User: Which surface of the target does this binder cover? The target is a DUF3455 domain-containing protein, and the binder is a 92-residue minibinder.

Target: MRKLLGIVAAMMCSCAAFGQDATTPPANEHVVLTVQGRGVQIYSCTKTPTAAAWVFVAPAARLFDKDGLEVGTHGDGPVWHLQDGSSVVGQVIAKAPSPDAGAVPWLLLKVASRSGAGSMDAVDLVRRSATKGGVAPGGACDVGALTSVPYEATYTFYSSK

Starting binder: NEAREELRRLMREYIEKFKKGELSKEEVRERMEDFLEALGLDDDPSLLEAFLDDLEEFLDEFKENKISKEEVVKNMDDMFEFMRKQSDKPQY

Co-folded model of the target and the binder:
């Protein structure tokens, strides 16, 4: 009942939102920078209440511009550091499943803090999209083990200013 | 909190049906997978798999009288809460 009513309302409001997902930034945001991230998602085999499982620890990725030039890094925080000296720390506010099976979800993050001066100065949102890989392996794991799972993603940085 | 109460209710129902032979272990797994997917707890497939594998193991132990129904419920409720907390910190 609610889903059917929501579908009717969504169709009237969401004709412009078809092809959109929970990670789509608000319309008043414009792109500042787009980079390609390539690296790993790091997991630790951690004791759970019932057994053990791979638990996410941190990303470790290099960031490349449209010409394939390395322009920064992405690490725990989550933080994006650019070679121009500017950086942002994000906080996840939305996620959506990746269309690519076995890929980490798409994300929208608000900027929680900034440092340095450069391209990131006006950035207030980050989107991770077009993800590939990065999901922990299935099956049993030995507590204390670490694994690094290759992933790729597009990171788009937005400003409302 | 409503989701934890619903988990416990479904778990007790499915364990009773499993005990009576009305549901197989595999059918209990599938129903719990559907419940977790409806809650959006399927975006970490390895944690989802861990939950479901542990459930099957505890159902076996329950059938062998090694643990009680309420012990299975408690273990799976604790694992459910762990999964929900991990879902608040997705892979970034």
């Amino acid at each position: 009942m609610r889903k059917l009513l929501g579908i009717v309302a969504a169709m009237m409001c969401s004709c412009a939102a078809f092809g959109q997902d929970a990670t789509t930034p608000p319309a008043n945001e414009h792109v500042v920078l787009t980079v390609q991230g390539r690296g790993v998602q790091i997991y630790s085999c951690t004791k759970t209440p019932t057994a053990a499982a791979w638990v996410f620890v941190a990303p470790a990725a290099r960031l490349f511009d449209k010409d394939g030039l390395e322009v920064g890094t992405h690490g725990d925080g989550p933080v994006w550091h650019l070679q121009d000296g500017s950086s942002v720390v994000g906080q996840v506010i939305a996620k959506a499943p990746s269309p690519d099976a076995g890929a980490v979800p798409w994300l929208l993050l608000k900027v929680a803090s900034r440092s340095g001066a450069g391209s990131m100065d006006a950035v207030d949102l980050v989107r991770r999209s077009a993800t590939k890989g990065g999901v922990a392996p299935g099956g049993a794991c030995d507590v204390g083990a670490l694994t690094s799972v290759p992933y790729e993603a597009t990171y788009t940085f937005y400003s409302s200013k | 909190n409503e989701a934890r109460e619903e988990l416990r209710r479904l778990m007790r129902e499915y364990i009773e049906k499993f005990k009576k032979g009305e549901l197989s272990k595999e059918e209990v797994r599938e129903r719990m997978e559907d419940f977790l997917e409806a809650l959006g707890l399927d975006d970490d497939p390895s944690l989802l798999e861990a939950f479901l594998d542990d459930l099957e193991e505890f159902l076996d132990e329950f059938k062998e009288n090694k643990i009680s129904k309420e012990e299975v419920v408690k273990n799976m409720d604790d694992m459910f809460e762990f999964m929900r907390k991990q879902s608040d910190k997705p892979q970034y």

Model: It covers the target's loop and strand from Thr48 to Phe56, the loop around Val135, and a patch including Tyr43, His74, Lys95 and Arg128. The binder meets these mainly with its third and fourth helices and its C-terminal tail. Every structure here, and every gain, loss or tie, is computed rather than measured. Each mutant is made from and compared with the best design so far, the incumbent.

User: What does Asp54Ser/Gln91Pro/Tyr92Ile do to binding?

Model: It greatly strengthens predicted binding, and this mutant becomes the incumbent. On helix 3, Ser54 keeps the aspartate's contacts with target Thr50 and adds a hydrogen bond to its backbone. In the tail, Pro91 gives up a hydrogen bond to target Tyr43 but still rests against Tyr43, Phe56 and Val104. Ile92 touches less of the target than tyrosine does, yet adds a backbone hydrogen bond to Arg128 alongside those to His74 and Tyr155. Binder Ser46 and Glu49 also gain hydrogen bonds to the target backbone, at Trp54 and Gly139 respectively. Proline may stiffen the tail in a useful shape, though no single substitution can be credited.

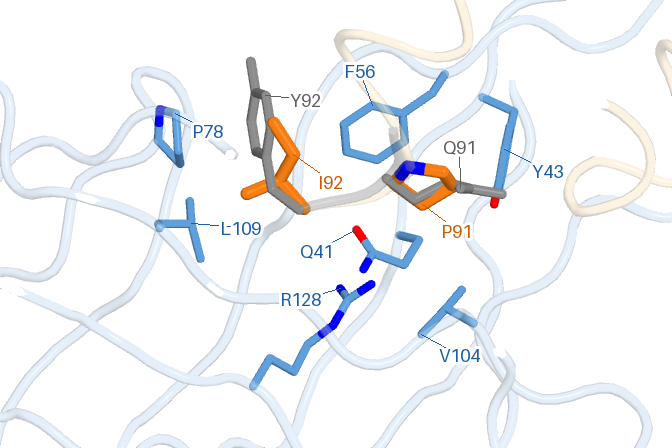
Binder Tyr92Ile and Gln91Pro near target Tyr43, Phe56, Pro78 and Arg128, with old side chains gray, new ones orange and target residues blue. Only one of the repeated predictions is pictured each time, with dashes for its possible hydrogen bonds; the discussion ignores those that don't recur across predictions.

User: Should I expect Leu47Lys to boost binding?

Model: No, expect a steep decline. Leu47 on helix 3 only grazes target Thr48, Ala53, Trp54 and Val55, and with lysine the binder cannot be placed reliably. A charge is probably costly beside this largely nonpolar strand.

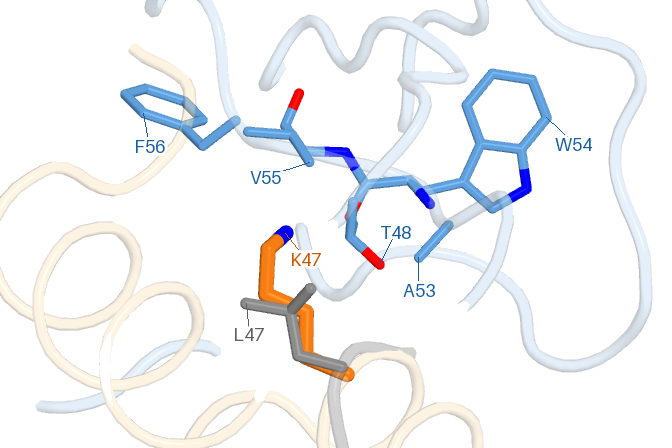
Binder Leu47Lys, laid onto the incumbent's pose, near target Ala53, Trp54 and Val55.

User: Were the binder to carry Phe82Ile, how would it fare against the incumbent?

Model: Likely far worse. Phe82 on helix 4 lies against target Thr48, Pro49 and Val55, and the mutant has no dependable bound model. Isoleucine is also hydrophobic, so the ring's reach or flat shape seems to matter.

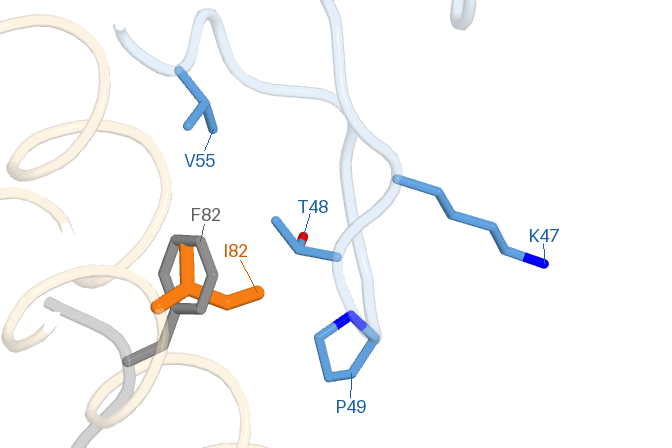
Binder Phe82Ile near target Thr48, Pro49 and Val55.

User: What does Pro45Met/Ser46Val/Gln86Trp do?

Model: It sharply weakens predicted binding. In the incumbent, Pro45 rests on target Val135, Ser46 bonds to the backbone of target Trp54, and Gln86 skims target Val55. Valine cannot make that bond, and the larger side chains may crowd the interface, but the mutant's placement is too uncertain to tell.

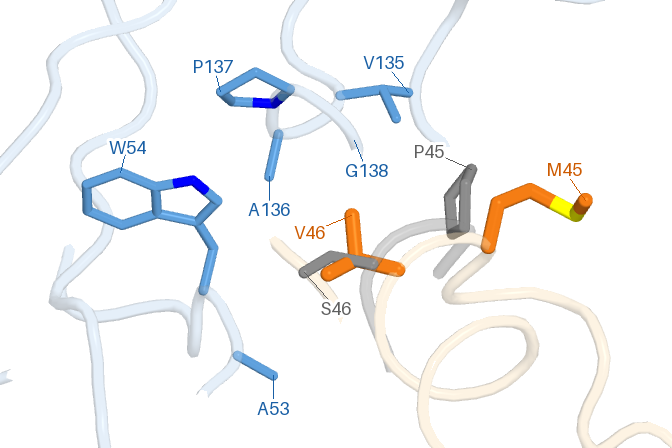
Binder Ser46Val and Pro45Met near target Trp54, Val135 and Ala136.

User: Should I expect a boost from Asp44Phe/Ser46Met/Asp78Glu?

Model: No, expect a decline. Phe44 reaches target Phe56, where the aspartate only brushes Trp54, and Glu78 keeps the contact with target Pro49. Met46 spreads over target Tyr43, Trp54, Val135 and Ala136 but lacks serine's hydrogen bond. The bonds from binder Glu49 to target Gly139 and binder Ile92 to target Tyr155 also go, as does Pro91's contact with target Tyr43. The added packing apparently fails to repay these losses.

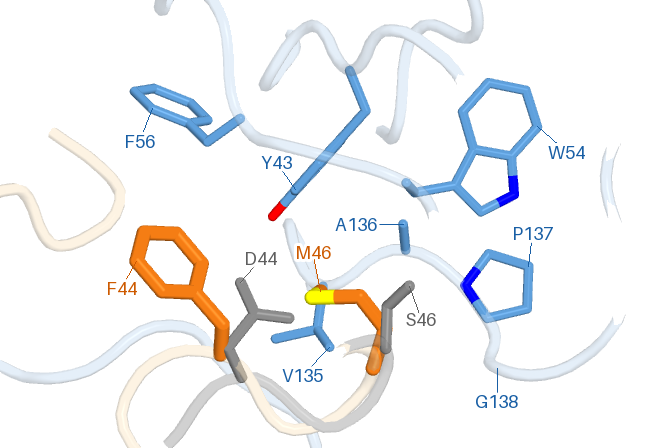
Binder Ser46Met and Asp44Phe near target Tyr43, Trp54, Phe56 and Val135.

User: How would a binder carrying Glu49Tyr/Met79Ile/Phe82Ser fare?

Model: Likely far worse than the incumbent. No trustworthy complex emerges. The mutant replaces the glutamate that bonds to target Gly139, along with helix 4 residues covering target Thr48, Pro49 and Thr50. Losing the Phe82 ring could be enough, given Phe82Ile, but the other substitutions may contribute.

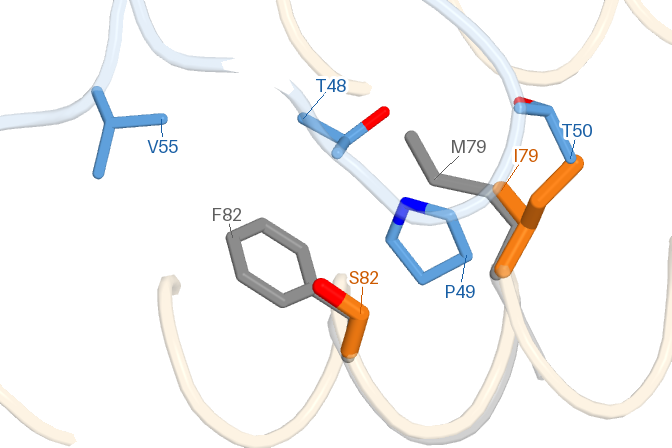
Binder Phe82Ser and Met79Ile, laid onto the incumbent's pose, near target Thr48, Pro49, Thr50 and Val55.

User: What happens to binding with Ser46Met/Ala50Glu/Met79Ala?

Model: It is predicted to weaken greatly. The new contacts cannot be modelled with confidence. Plausibly the mutant suffers from losing Ser46's hydrogen bond and Met79's packing, or from putting a charge where binder Ala50 sits close to target Thr50, Ala51 and Ala53.

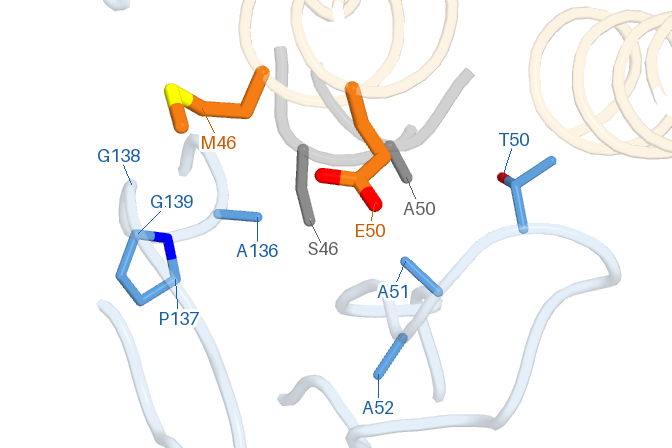
Binder Ser46Met and Ala50Glu near target Thr50, Ala51 and Ala136.

User: Is Ser46Met/Ser54Ile/Met79Glu likely to boost binding?

Model: No, a decline is predicted. Glu79 forms hydrogen bonds to target Thr48 and Thr50, where methionine only packs. However, Ile54 trades serine's bonds to target Thr50 for contact with Ala51, Met46 trades the bond to target Trp54 for contact with Val135 and Ala136, and Glu49 lets go of target Gly139. The small polar serines may suit these exposed backbone and hydroxyl groups better.

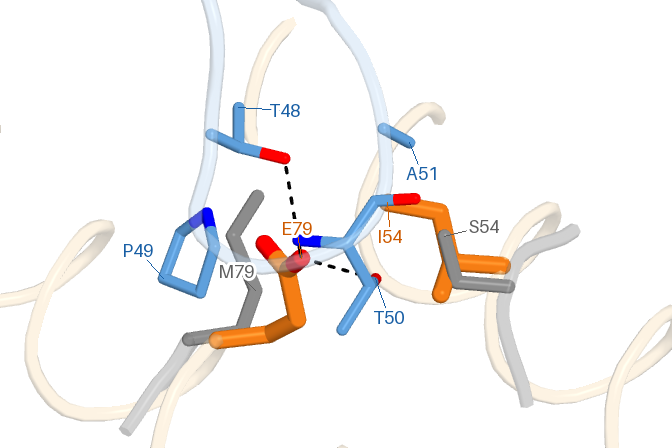
Binder Met79Glu and Ser54Ile near target Thr48, Pro49, Thr50 and Ala51.

User: Were the binder to carry Asp44Asn, how would it compare?

Model: Likely far better, and it becomes the incumbent. In the loop before helix 3, Asp44 hardly meets target Trp54, whereas Asn44 hydrogen-bonds to its backbone. The amide is similar in size to the carboxylate but can donate a hydrogen bond and carries no charge, which may let the loop settle closer. Nearby, binder Gly40 gains a backbone bond to target Lys95, while binder Asp43 and Leu47 come to rest on target Pro105 and Ala53 respectively.

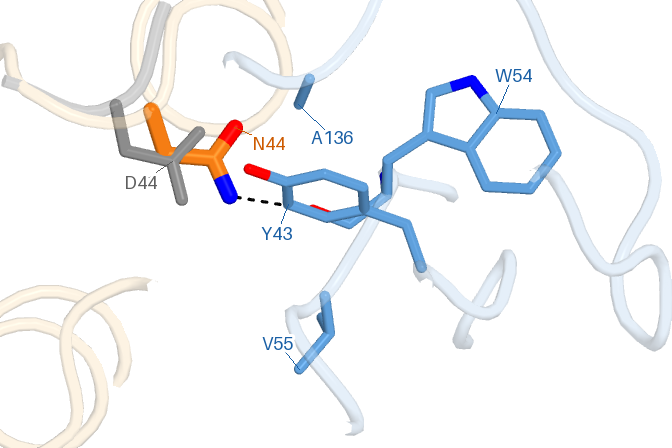
Binder Asp44Asn near target Tyr43, Trp54 and Val55.

User: What does Ser46Ala/Glu49Asn/Ser54Gly do to binding?

Model: It greatly weakens predicted binding. Ala46 still touches target Trp54 but loses the hydrogen bond, Gly54 loses the bond to target Thr50, and Asn49 bonds to target Gly138 instead of Gly139. Binder Leu47 and Phe58 lose their packing too, though Ala50 and Met76 pick up contacts with target Thr50. The missing hydroxyls are plausible causes, and glycine may also loosen helix 3.

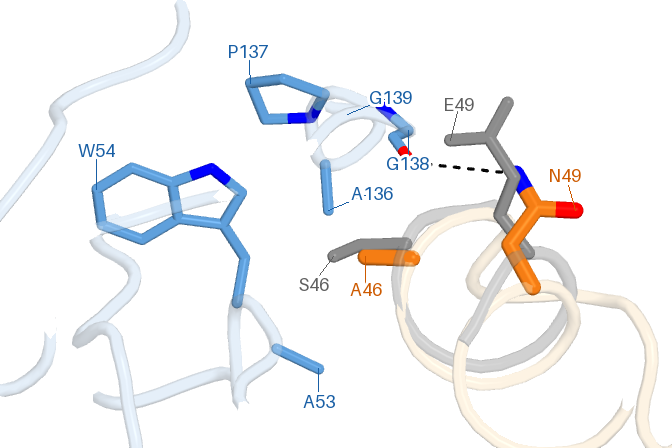
Binder Ser46Ala and Glu49Asn near target Trp54, Gly138 and Gly139.

User: Should I expect Asn1Asp/Glu49Asp/Asn75Leu to help?

Model: No, expect no real change. Binder position 1 makes no lasting contact either way, and position 75 stays at the fringe. The shorter Asp49 loses the bond to target Gly139, and binder Asp43 slips off target Pro105, suggesting that neither contact is essential.

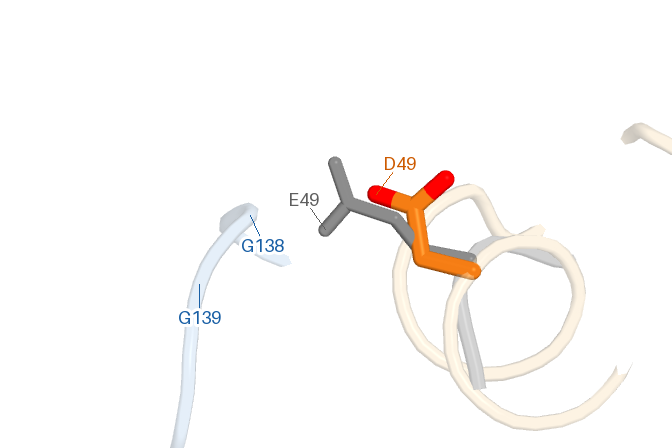
Binder Glu49Asp near target Gly138 and Gly139.

User: How would Asn75Leu fare alone?

Model: Likely on par with the incumbent. On helix 4, asparagine skims target Thr50 and leucine skims Pro49 and Thr50, probably burying too little surface to matter.

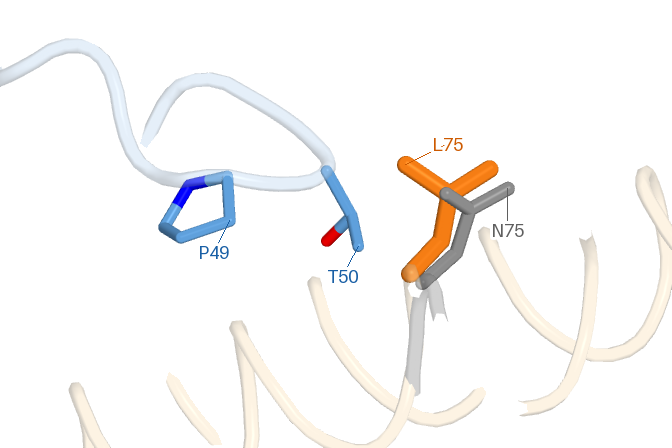
Binder Asn75Leu near target Pro49 and Thr50.

User: What does Ala50Val do?

Model: Nothing notable; predicted binding holds steady. Valine turns alanine's glancing contact into packing against target Ala51 and Ala53. There seems to be room for a modest nonpolar group, but no reward for it.

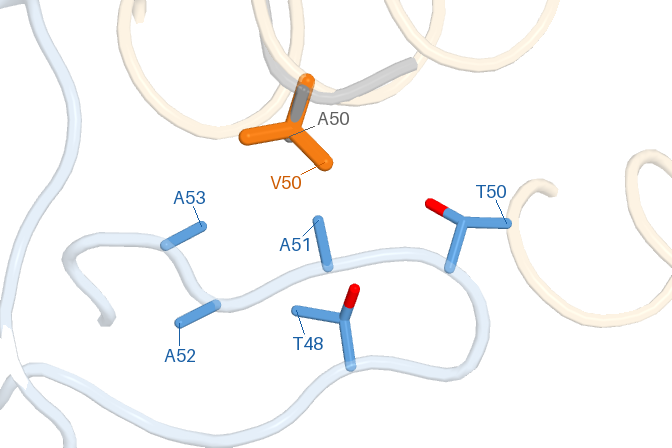
Binder Ala50Val near target Thr50, Ala51 and Ala53.

User: Should Asp34Glu/Glu49Asp/Asn75Leu boost binding?

Model: No, expect it to stay about the same. Position 34 on helix 2 has no stable target contact with either acid, Leu75 remains marginal, and Asp49 again drops the bond to target Gly139.

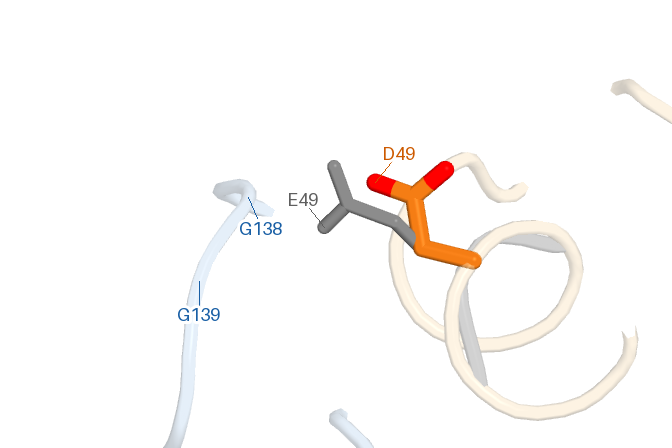
Binder Glu49Asp beside target Gly138 and Gly139.

User: Were the binder to carry Ala38Gln/Glu49Asp/Ser87Ala, how would it do?

Model: Likely level with the incumbent. Position 38 on helix 2 does not engage the target before or after. Asp49 and Ala87 give up hydrogen bonds to target Gly139 and Lys95 respectively, perhaps cheaply because water can replace them.

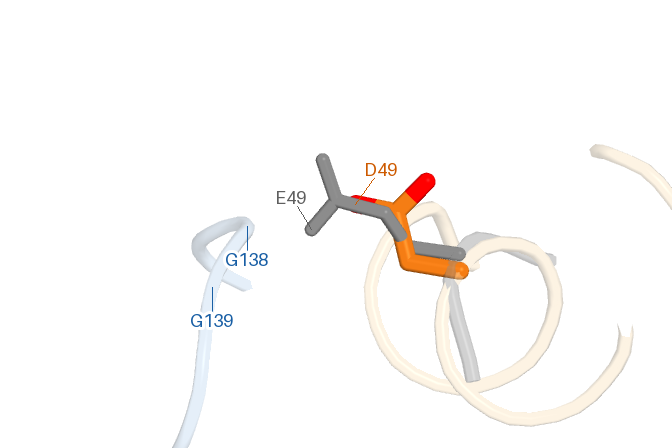
Binder Glu49Asp with target Gly138 and Gly139.

User: What does Glu49Asp do by itself?

Model: Predicted binding is essentially unchanged. The bond to the backbone of target Gly139 disappears with no other substitution to compensate, so it appears dispensable.

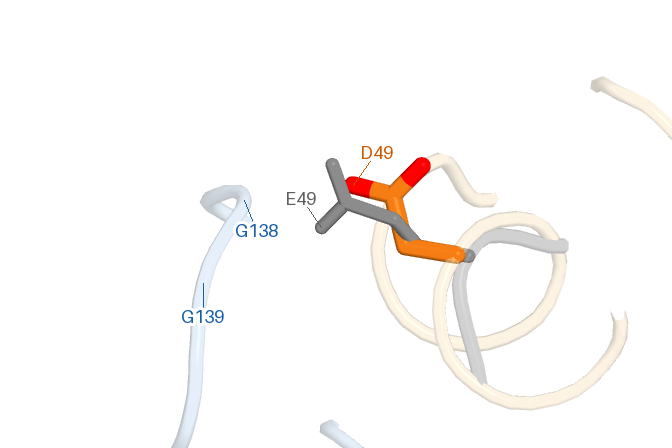
Binder Glu49Asp next to target Gly138 and Gly139.

User: Should I expect a gain from Met79Ser/Ser87Ala/Ile92Gln?

Model: No, expect a tie. Ser79 exchanges methionine's broader packing for a hydrogen bond and contact with target Thr50, and Ala87 loses the bond to target Lys95. Gln92 keeps the backbone bonds to target His74 and Tyr155, loses that to Arg128, and adds contact with target Phe56 and Val92. Binder Lys89 gains contacts too, including a salt bridge to target Asp76, so gains and losses may cancel.

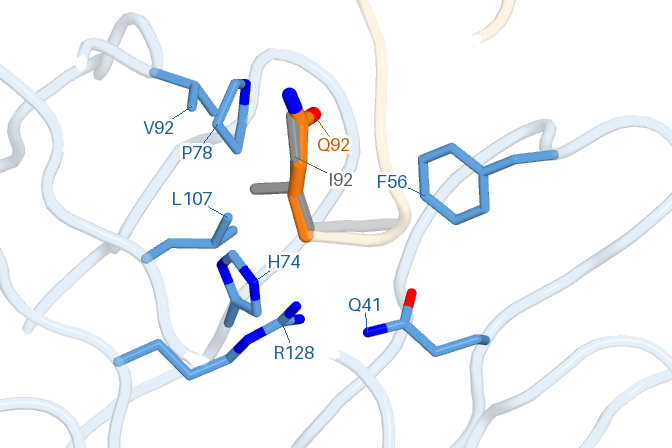
Binder Ile92Gln near target Phe56, His74, Pro78 and Arg128.

User: How would a binder with Gly40Asp compare?

Model: Likely about equal to the incumbent. This loop position bonds to target Lys95 through its backbone, which aspartate does as well as glycine.

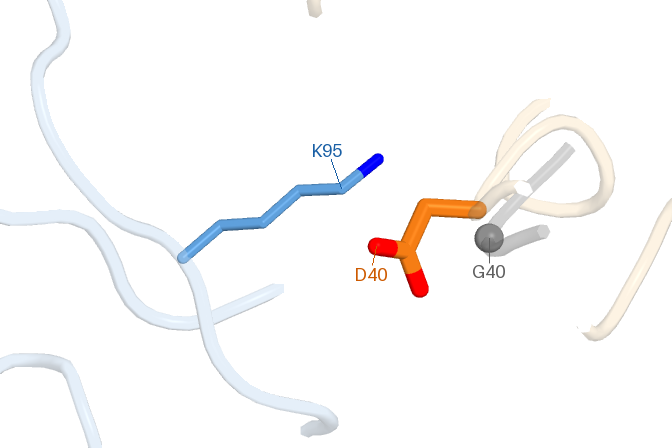
Binder Gly40Asp near target Lys95.

User: Which design comes out best overall?

Model: The one carrying Asp44Asn/Asp54Ser/Gln91Pro/Tyr92Ile, which is predicted to bind far better than the start and has a confidently modelled interface.

Its sequence: NEAREELRRLMREYIEKFKKGELSKEEVRERMEDFLEALGLDDNPSLLEAFLDSLEEFLDEFKENKISKEEVVKNMDDMFEFMRKQSDKPPI

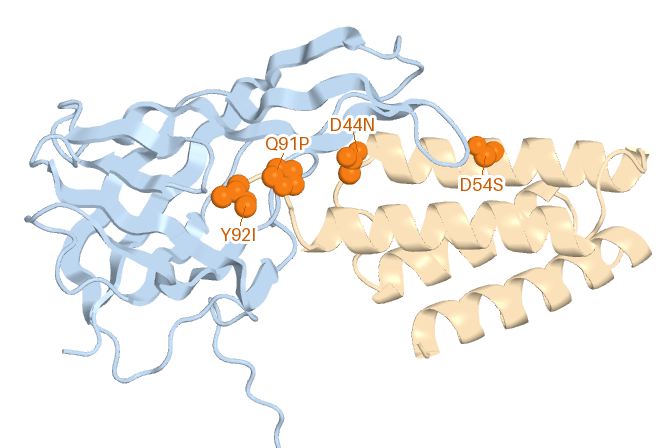
The whole final complex, with the target pale blue, the binder pale orange and side chains that differ from the start as orange spheres.

User: So what does this target want from a binder?

Model: The predictions favor small, neutral hydrogen-bonding side chains: binder Asn44 and Ser46 against the backbone of target Trp54, and binder Ser54 against target Thr50. Only Asn44 is isolated as a gain; the case for the serines rests on combined substitutions. They also favor nonpolar Leu47 beside target Ala53, and the Phe82 ring over target Thr48, Pro49 and Val55. In the tail, they favor Pro91 against target Tyr43 and Phe56, followed by a residue whose backbone reaches target His74 and Tyr155.

They argue against lysine at binder position 47, removing the ring at 82, and replacing the serines at 46 or 54 with residues that lack a hydroxyl. Met79 covers the target's Thr48 to Thr50 loop, although serine is tolerated there in one combination. Asp40, Asp49, Val50 and Leu75 in the binder are each predicted to be neutral, so gaining or losing a contact does not by itself make a design better or worse.